Variants of a nanobody against a tyrosine phosphatase domain protein

The target was a tyrosine specific protein phosphatases domain-containing protein: MTFIWERLAIGTVEDLKNPGKFIGFILNVAEEIDVGRYGKLTGNRYNGLKYHKIPLVDGDPIPAKKMLEAIELIQRHIVAGKVLVACHYGLGRSTSIVIGYLCAAGMGYGEALNLVSSKRPGTDPMPDLKETIRKTLALYRRYRDAHSNDVGLEYGFRSGSTR

The starting binder was a nanobody of 116 residues: EVQLVESGGGLVQPGRSLTLSCAASGFTSGYKLMGWYRQAPGKQRELVAAILLLSTTYADSVKGRFTISRDNAKNSIYLQMNSLRPEDTALYYCAAIDVPRLKEYWGQGTQVTVSS

This is the structural model for those sequences.
């Protein structure tokens, strides 16, 4: 696996088989990978590690709604520990999700792409990734603006926000 | 330079309340993940609560008792701690995670002691 930053790693199916106990959360973004074949999956835990699957089809554009869900999950867990984002080869779907997260956190697209590509040689993002990220950030801004009148949140989210 | 300054810690009896404050300064523009962490003697530092892009998150041990909030005008975050228990005794840290710059910033901590 490859750490883009001390809290965030990109991995493969081999890392899903044996992620290491130092990982605080596993995000599987490969539709074809079922970790139940490799270990004990009970609810939101895989071999005792926090786990979630967002199934993405390799070679397809990532739906903006799935990218937004992945970004929220990464943020929720990165504050508590190390996050592994994995697909089969660790070059397409997982790199695309990590680039999307870096952009949502405020990094420019070119900078995020260059960082991930430099750390993970062979990075080959899903089709139309820049447009997917633009759509995802537009969804995020709409969500944020709908909650922006909440007192006490830097980006407008209220503690205990309404649906 | 970036600074995080905690205040509001102290000695309180079980069942009482405290409010912690964290004033942030020196940040450049952009979003930061901000939160409260705590470390009891002989234990690892753990997340207590954090403000995320679209939500908040809490450690299971504090859900329903603690509330995190932010005041953007004062560039501050707060932790309202109700129904305090002896196991909440710890050094409480404010932290900011600046993902675009791949940096974390930590305050010096404020002590909370819950004891009869």
């Amino acid at each position: 696996m490859t750490f883009i930053w001390e809290r965030l790693a990109i991995g493969t199916v081999e890392d899903l088989k044996n992620p290491g106990k130092f990982i605080g959360f596993i995000l599987n973004v490969a539709e074809e990978i079922d970790v139940g074949r490799y270990g004990k999956l009970t609810g939101n835990r895989y071999n005792g590690l926090k786990y979630h699957k967002i199934p993405l089809v390799d070679g397809d554009p990532i739906p903006a709604k799935k990218m937004l869900e992945a970004i929220e999950l990464i943020q929720r867990h990165i504050v508590a520990g190390k996050v592994l984002v994995a697909c089969h080869y660790g070059l397409g779907r997982s790199t695309s999700i990590v680039i999307g997260y870096l952009c949502a956190a405020g990094m420019g697209y070119g900078e995020a792409l260059n960082l991930v590509s430099s750390k993970r040689p062979g990075t080959d993002p899903m089709p139309d990734l820049k447009e997917t990220i633009r759509k995802t950030l537009a969804l995020y801004r709409r969500y944020r603006d709908a909650h922006s009148n909440d007192v006490g949140l830097e980006y407008g989210f209220r503690s205990g926000s309404t649906r | 330079e970036v600074q995080l300054v905690e205040s509001g810690g102290g000695l309180v009896q079980p069942g009482r309340s405290l409010t912690l404050s964290c004033a942030a300064s020196g940040f450049t523009s952009g979003y930061k993940l901000m939160g409260w962490y705590r470390q009891a003697p002989g234990k690892q530092r753990e997340l207590v609560a954090a403000i995320l892009l679209l939500s908040t998150t809490y450690a299971d041990s504090v859900k329903g008792r603690f509330t995190i909030s932010r005041d953007n005008a004062k560039n501050s975050i707060y932790l309202q701690m109700n129904s305090l228990r002896p196991e909440d005794t710890a050094l409480y840290y404010c932290a900011a995670i600046d993902v675009p710059r791949l940096k974390e910033y930590w305050g010096q901590g404020t002590q909370v002691t819950v004891s009869s």

The site was largely helical. The binder's framework and CDR2 gathered around target Gln75, Arg76 and Val79 and reached Tyr140, while CDR3 lay across target Trp5, Arg7 and Ala105. Numbering is sequential along each chain and follows no antibody scheme. Binding was never measured, and every structure and outcome described here was computed.

The first trial combined p.Thr57Ile and p.Glu104Asp. Binder Thr57 had grazed target Arg76 and Val79, while Glu104 rested on target Trp5 and formed a salt bridge with Arg7. In the prediction, the pair appeared neutral and was not kept. Ile57 settled against target Arg76, and the shorter Asp104 retained the bridge but lost its packing, so small effects may have cancelled.

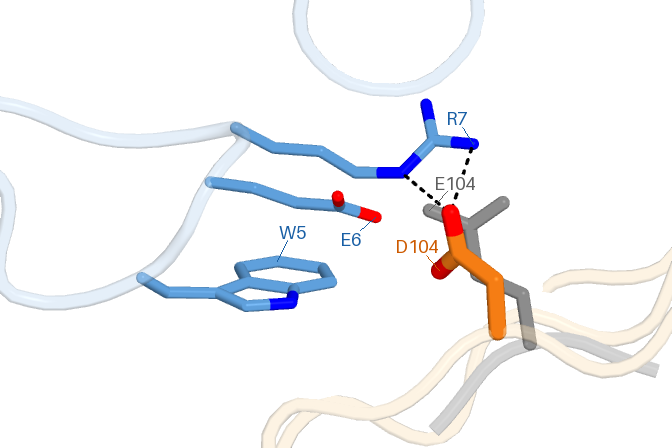
The p.Glu104Asp change beside target Trp5, Glu6 and Arg7, with the old side chain gray, the new one orange and target residues blue. These views use one predicted model apiece and draw its polar contacts as dashes; some don't hold up in repeat predictions, and the text doesn't count them.

Trial 2 introduced p.Tyr31Pro and p.Leu53Pro. Tyr31 had leaned on target Tyr155, and Leu53 on target Tyr140 and Gln75, with a backbone hydrogen bond to the latter. According to the prediction, the variant held the target better, and it became the incumbent. Pro31 made only light contact, while Pro53 lost the hydrogen bond but reached target Arg144 in a shifted pose. Proline restricts the backbone and may have steadied either loop.

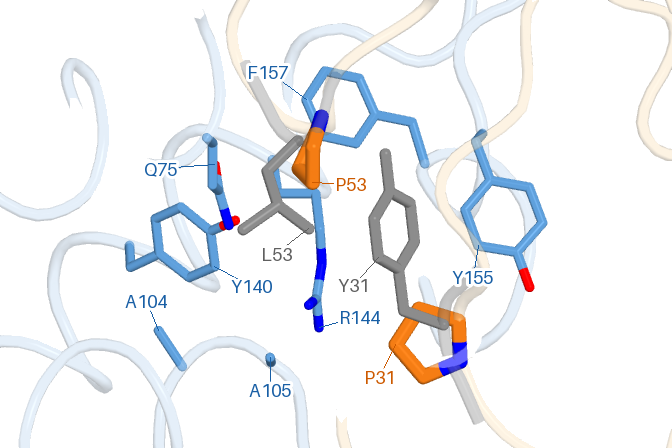
The p.Leu53Pro and p.Tyr31Pro changes near target Gln75, Tyr140, Arg144 and Tyr155.

Trial 3 paired p.Thr57Ile, beside target Arg76, with p.Leu102Asn. Binder Leu102 had held target Trp5 through packing and a backbone hydrogen bond. The complex was predicted to be far less tight than the incumbent's. Asn102 still touched and hydrogen-bonded to that tryptophan, but binder Leu52 left target Val79. As Ile57 had been tolerated earlier, the polar amide against an aromatic ring was the likelier cause.

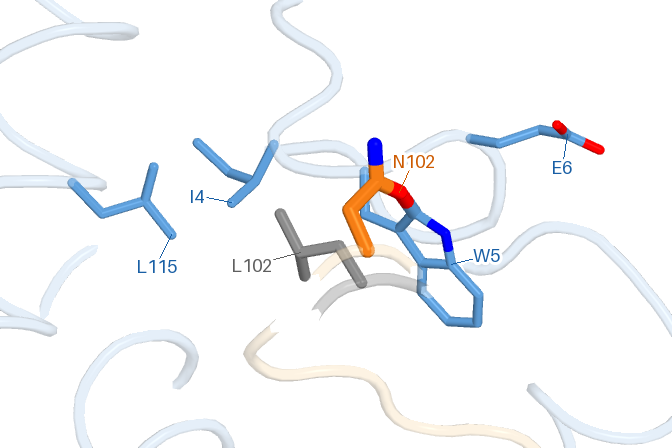
The p.Leu102Asn change near target Trp5 and Leu115.

Trial 4 examined p.Pro31Tyr and p.Thr57Asn, at residues that had brushed target Tyr155 and Arg76, respectively. The predicted effect on binding was negligible, and the incumbent stood. Asn57 hydrogen-bonded to the backbone of target Arg76, while Tyr31 scarcely reached the target. This suggested that Pro53 had been the more useful proline, although Asn57 could have masked a loss.

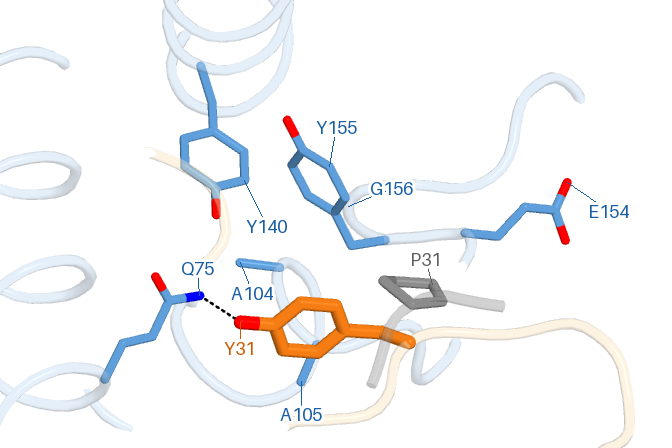
The p.Pro31Tyr change near target Ala105 and Tyr155.

Trial 5 made p.Pro53Trp and p.Leu102Thr. Pro53 had sat against target Gln75, Tyr140 and Arg144, and binder Leu102 against target Trp5. As modelled, the changes appeared to compromise binding. Trp53 moved toward target Ile71, Tyr101 and Ala105, leaving Tyr140 and Arg144, while Thr102 stayed on target Trp5. The bulky ring may have displaced CDR2, or threonine may have offered too little nonpolar surface.

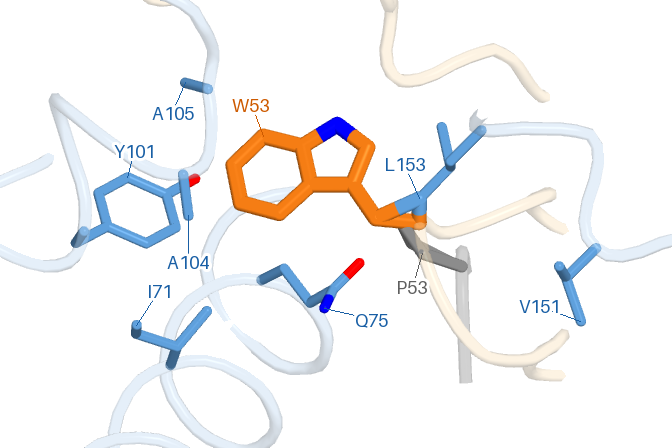
The p.Pro53Trp change among target Ile71, Gln75, Tyr101 and Ala105.

Trial 6 joined p.Leu54Asp to p.Glu104Pro. Leu54 had lain against target Tyr140, Tyr143 and Arg144, and Glu104 had paired with target Arg7. The binder was predicted to be far worse at holding the target. No reliable pose emerged, so neither the charge placed beside aromatic rings nor the removal of the bridging acid could be singled out.

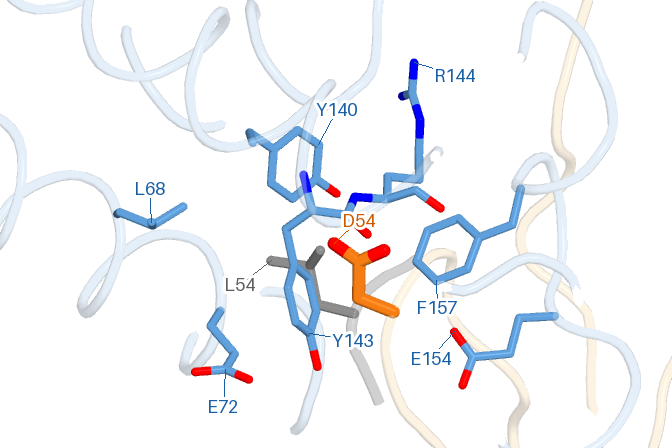
The p.Leu54Asp change, overlaid on the incumbent's pose, near target Tyr140, Tyr143 and Arg144.

Trial 7 comprised p.Pro53Leu, p.Val99Leu and p.Pro100Gln. Pro53 had spanned target Gln75, Tyr140 and Arg144, while Val99 and Pro100 together covered target Trp5, Tyr101, Ala105 and Gly106. The modelled complex was far less tight than the incumbent's. Leu53 retained only target Gln75, Leu99 only target Ala105, and Gln100 made little contact. Both loops seemed to have lost their close fit.

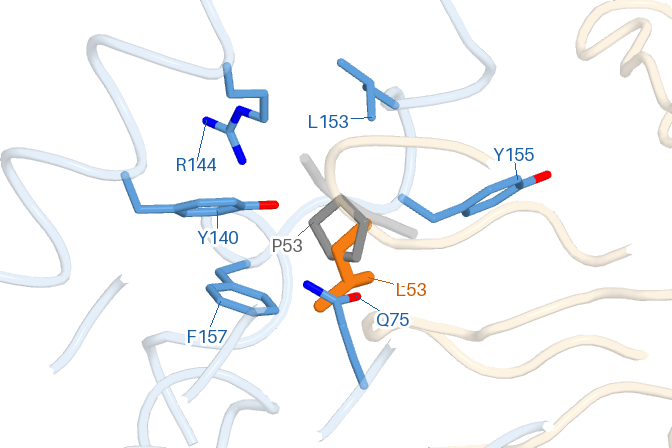
The p.Pro53Leu change near target Gln75, Tyr140 and Arg144.

Trial 8 tested p.Pro31Phe, p.Ala50Phe and p.Pro100Gln. Pro31 had skimmed target Ala105, Ala50 had met target Val79, and Pro100 had covered target Ala105 and Gly106. Predicted binding was essentially unchanged, and none was kept. Phe31 engaged target Gln75 and Ala105, Phe50 remained on target Val79, and Gln100 hydrogen-bonded to the backbone of target Gly106. Tolerance of Gln100 here pointed to the leucines as the problem in trial 7.

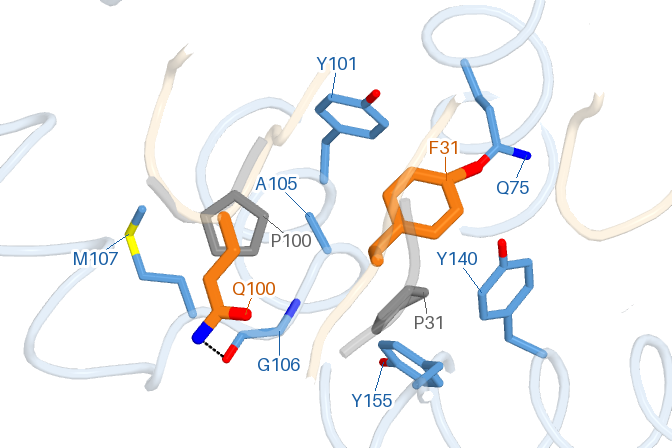
The p.Pro31Phe and p.Pro100Gln changes near target Gln75, Ala105 and Gly106.

Trial 9 brought p.Pro31Gly and p.Lys32Trp to CDR1, where both residues had only grazed target Tyr155. In the computation they appeared neutral and were set aside. Trp32 formed a main-chain hydrogen bond with target Gly156, but this peripheral contact apparently added little.

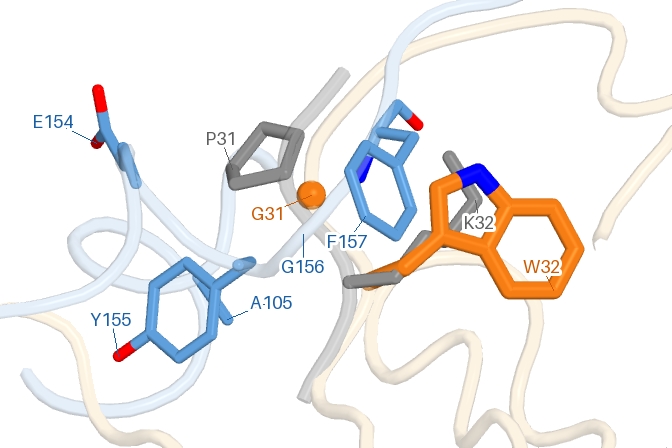
The p.Lys32Trp and p.Pro31Gly changes near target Ala105, Tyr155 and Gly156.

Trial 10 applied p.Thr56Ala and p.Val99Ala. Thr56 had hardly met target Arg76, whereas Val99 nestled among target Trp5, Tyr101 and Ala105. The prediction was a poorer hold on the target. Ala56 remained marginal and Ala99 kept only target Tyr101. Since leucine had also lost contacts at binder position 99, valine was probably the better fit in size and shape.

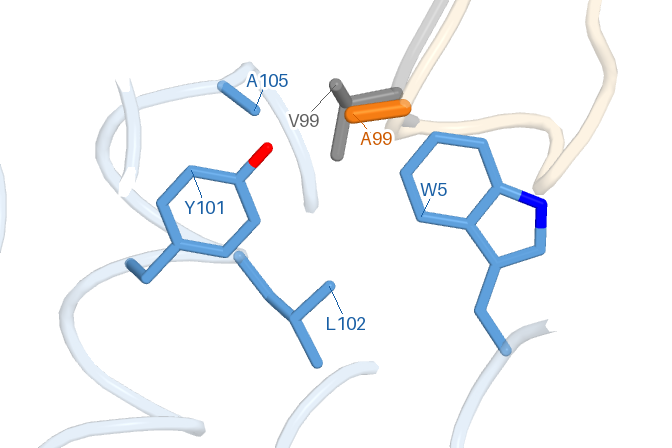
The p.Val99Ala change among target Trp5, Tyr101 and Ala105.

Trial 11 combined p.Leu33Ile, p.Pro53Ile and p.Thr57Ile. Leu33 had rested on target Val79, which Thr57 brushed, and Pro53 on target Gln75, Tyr140 and Arg144. The variant was expected to bind less tightly than the incumbent. Ile53 lost target Gln75, and both Ile33 and binder Leu47 drew back from target Val79. Looser coverage of this helix plausibly explained the decline.

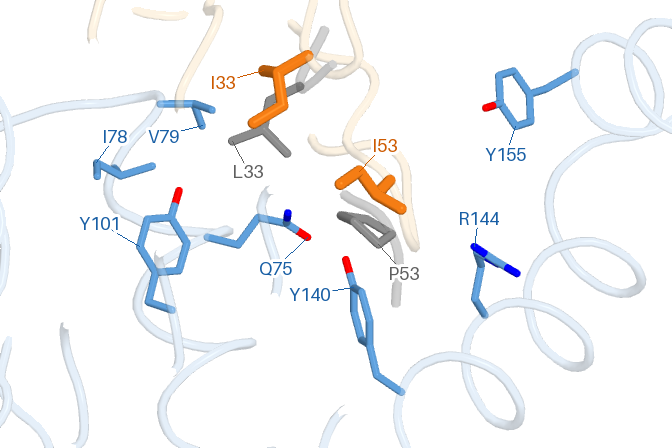
The p.Pro53Ile and p.Leu33Ile changes near target Gln75, Val79, Tyr140 and Arg144.

Trial 12 examined p.Gly30Ala and p.Glu104Asp. Gly30 had skirted target Tyr155, and Glu104 had bridged to target Arg7 near the like-charged Glu6. The prediction was enhanced binding, and this variant became the incumbent. Ala30 made no steady contact, Asp104 preserved the bridge, and binder Ile97 and Leu102 gained packing on target Arg7 and Leu115, respectively. The shorter acid may have seated CDR3 better, although it had brought no gain alongside Ile57 in trial 1.

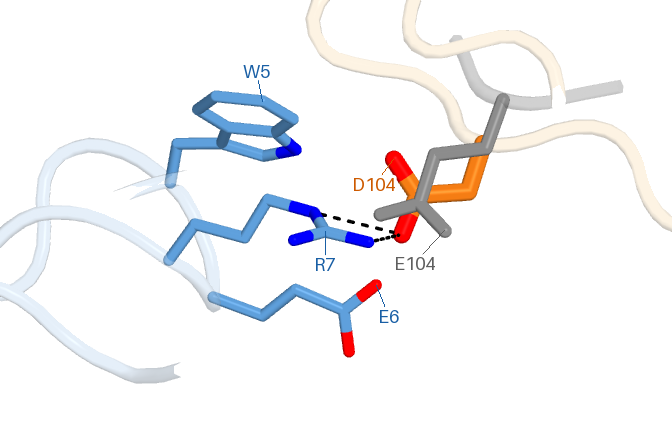
The p.Glu104Asp change beside target Trp5, Glu6 and Arg7.

Trial 13 introduced p.Lys32Val and p.Ile97Trp. Lys32 had lain on target Tyr155, and Ile97 among target Trp5, Arg7 and Val79. As computed, the pair appeared to compromise binding severely. Val32 lost contact, and although Trp97 kept the same partners, binder Tyr37 no longer packed against target Val79. The large indole may have crowded the centre of the interface.

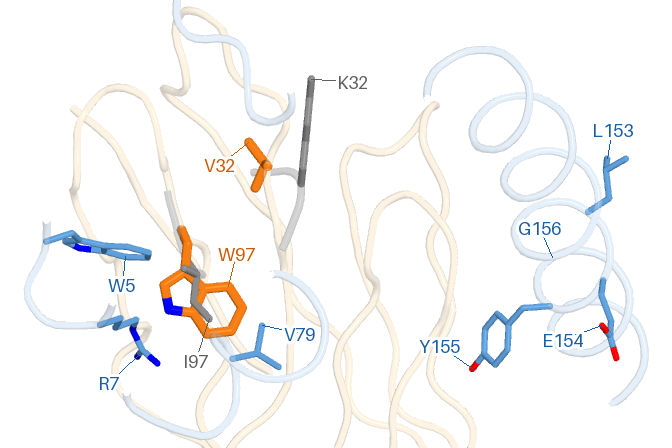
The p.Ile97Trp and p.Lys32Val changes near target Trp5, Arg7, Val79 and Tyr155.

Trial 14 made p.Lys32Gln and p.Ala50Lys, at residues that had contacted target Tyr155 and Val79, respectively. According to the prediction, the binder held the target far less well, and it could not be placed with confidence. Phenylalanine had been tolerated at binder position 50, so charge beside the nonpolar valine was a likelier difficulty than bulk, though Gln32 may have contributed.

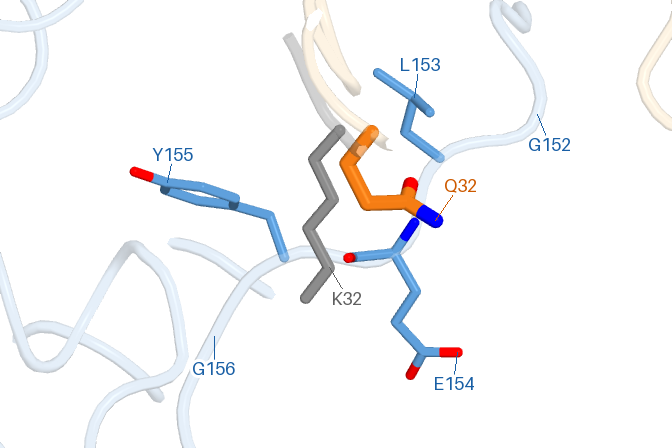
The p.Lys32Gln change, overlaid on the incumbent's pose, near target Glu154 and Tyr155.

Trial 15 paired p.Ile51Val with p.Leu102Val. Ile51 had just reached target Leu153, while binder Leu102 spanned target Trp5 and Leu115. The predicted complex was less tight than the incumbent's. Val51 made no steady contact, and Val102 held target Trp5 but lost Leu115, suggesting that this position needed length as well as nonpolar character.

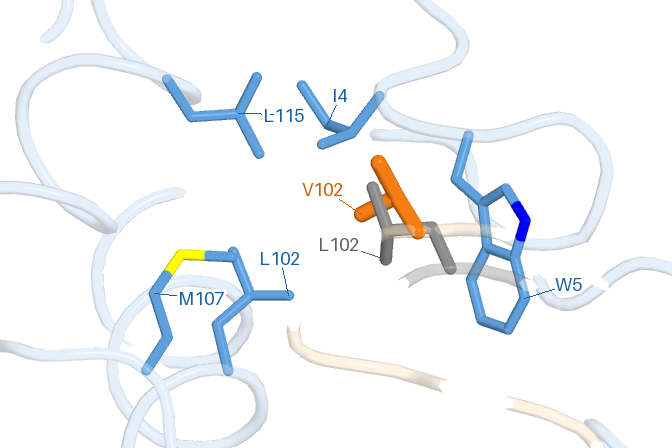
The p.Leu102Val change near target Trp5 and Leu115.

Trial 16 tested p.Leu54Ile and p.Asp104Gly. Leu54 had touched target Tyr140 and Arg144, and Asp104 had paired with target Arg7. Predicted binding fell steeply. Ile54 broadened its contacts to target Glu72, Tyr143 and His147, but both Gly104 and binder Ile97 lost target Arg7. The missing salt bridge was the likelier cause, consistent with trial 6, although both trials also altered position 54.

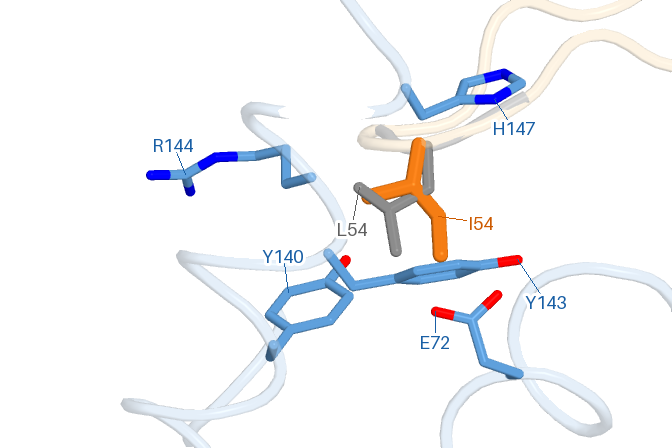
The p.Leu54Ile change among target Glu72, Tyr140, Tyr143, Arg144 and His147.

Trial 17 combined p.Leu102Asn and p.Asp104Glu, where the leucine had covered target Trp5 and Leu115 and the aspartate had bridged to target Arg7. In the model, binding appeared badly compromised. Glu104 maintained the bridge, but Asn102 lost target Leu115 and the backbone hydrogen bond to Trp5. As in trial 3, asparagine seemed ill suited to this nonpolar patch.

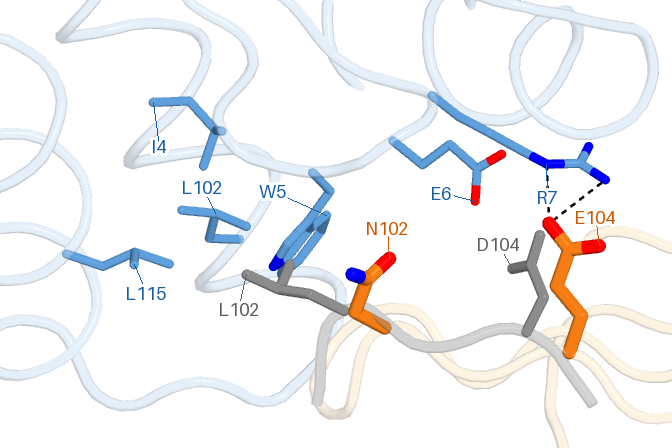
The p.Leu102Asn and p.Asp104Glu changes near target Trp5, Arg7 and Leu115.

Trial 18 comprised p.Ala30Gly, p.Leu33Ile and p.Ser55Gly. Ala30 had lacked a steady partner, Leu33 had grazed target Gln75 and Tyr101, and Ser55 target Val151. The variant was predicted to hold the target better and became the incumbent. The new residues made little or no contact, but the pose shifted: binder Leu52 met target Gln75, and Leu54 gained target Glu72 and a backbone hydrogen bond to Gln75. Gly55 may have eased the CDR2 turn, though its effect was not isolated.

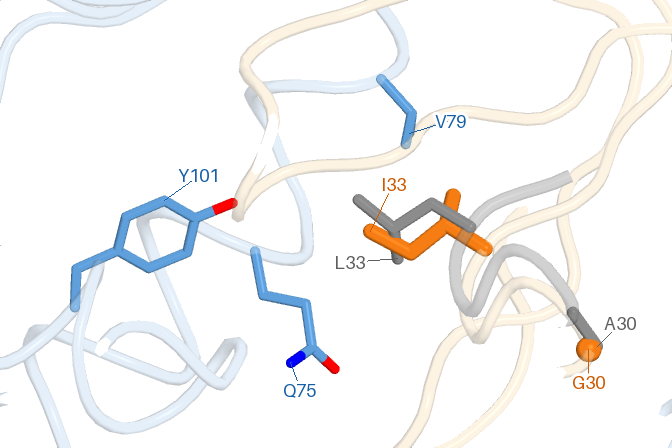
The p.Leu33Ile and p.Ala30Gly changes near target Gln75, Val79 and Tyr101.

This variant was the best overall: EVQLVESGGGLVQPGRSLTLSCAASGFTSGPKIMGWYRQAPGKQRELVAAILPLGTTYADSVKGRFTISRDNAKNSIYLQMNSLRPEDTALYYCAAIDVPRLKDYWGQGTQVTVSS

It carried p.Tyr31Pro, p.Leu33Ile, p.Leu53Pro, p.Ser55Gly and p.Glu104Asp, and ranked far above the start in predicted binding. Its confidently modelled interface also included hydrogen bonds from binder Thr56 to the backbone of target Leu153, and a salt bridge from binder Lys63 to target Glu154.

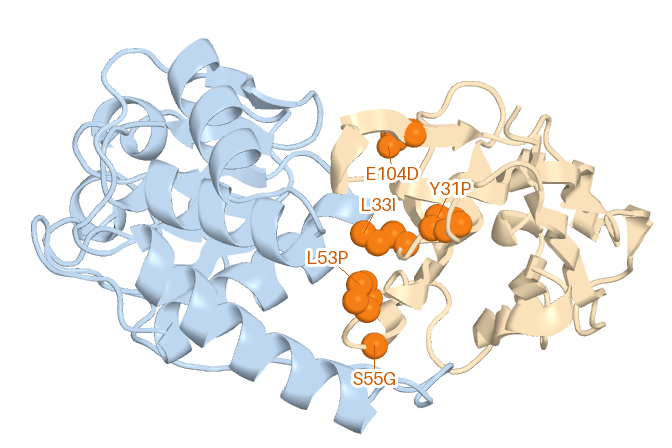
The final complex, with the target pale blue, the binder pale orange and side chains differing from the start as orange spheres.

The predictions favored a binder that enclosed target Val79 with uncharged, largely nonpolar side chains at positions 37, 47, 50, 52 and 97. In CDR2 they favored Pro53 and Leu54 against target Gln75 and Arg144, perhaps helped by Gly55. In CDR3 they favored valine at 99, leucine at 102 across target Trp5 and Leu115, and an acid at 104 facing target Arg7. Binder positions 31 and 57 seemed permissive. Because changes always came in groups, the cautions remained inferences: avoid a positive charge at 50, great bulk at 53 or 97, resizing at 99, a short or polar residue at 102, and loss of the acid at 104.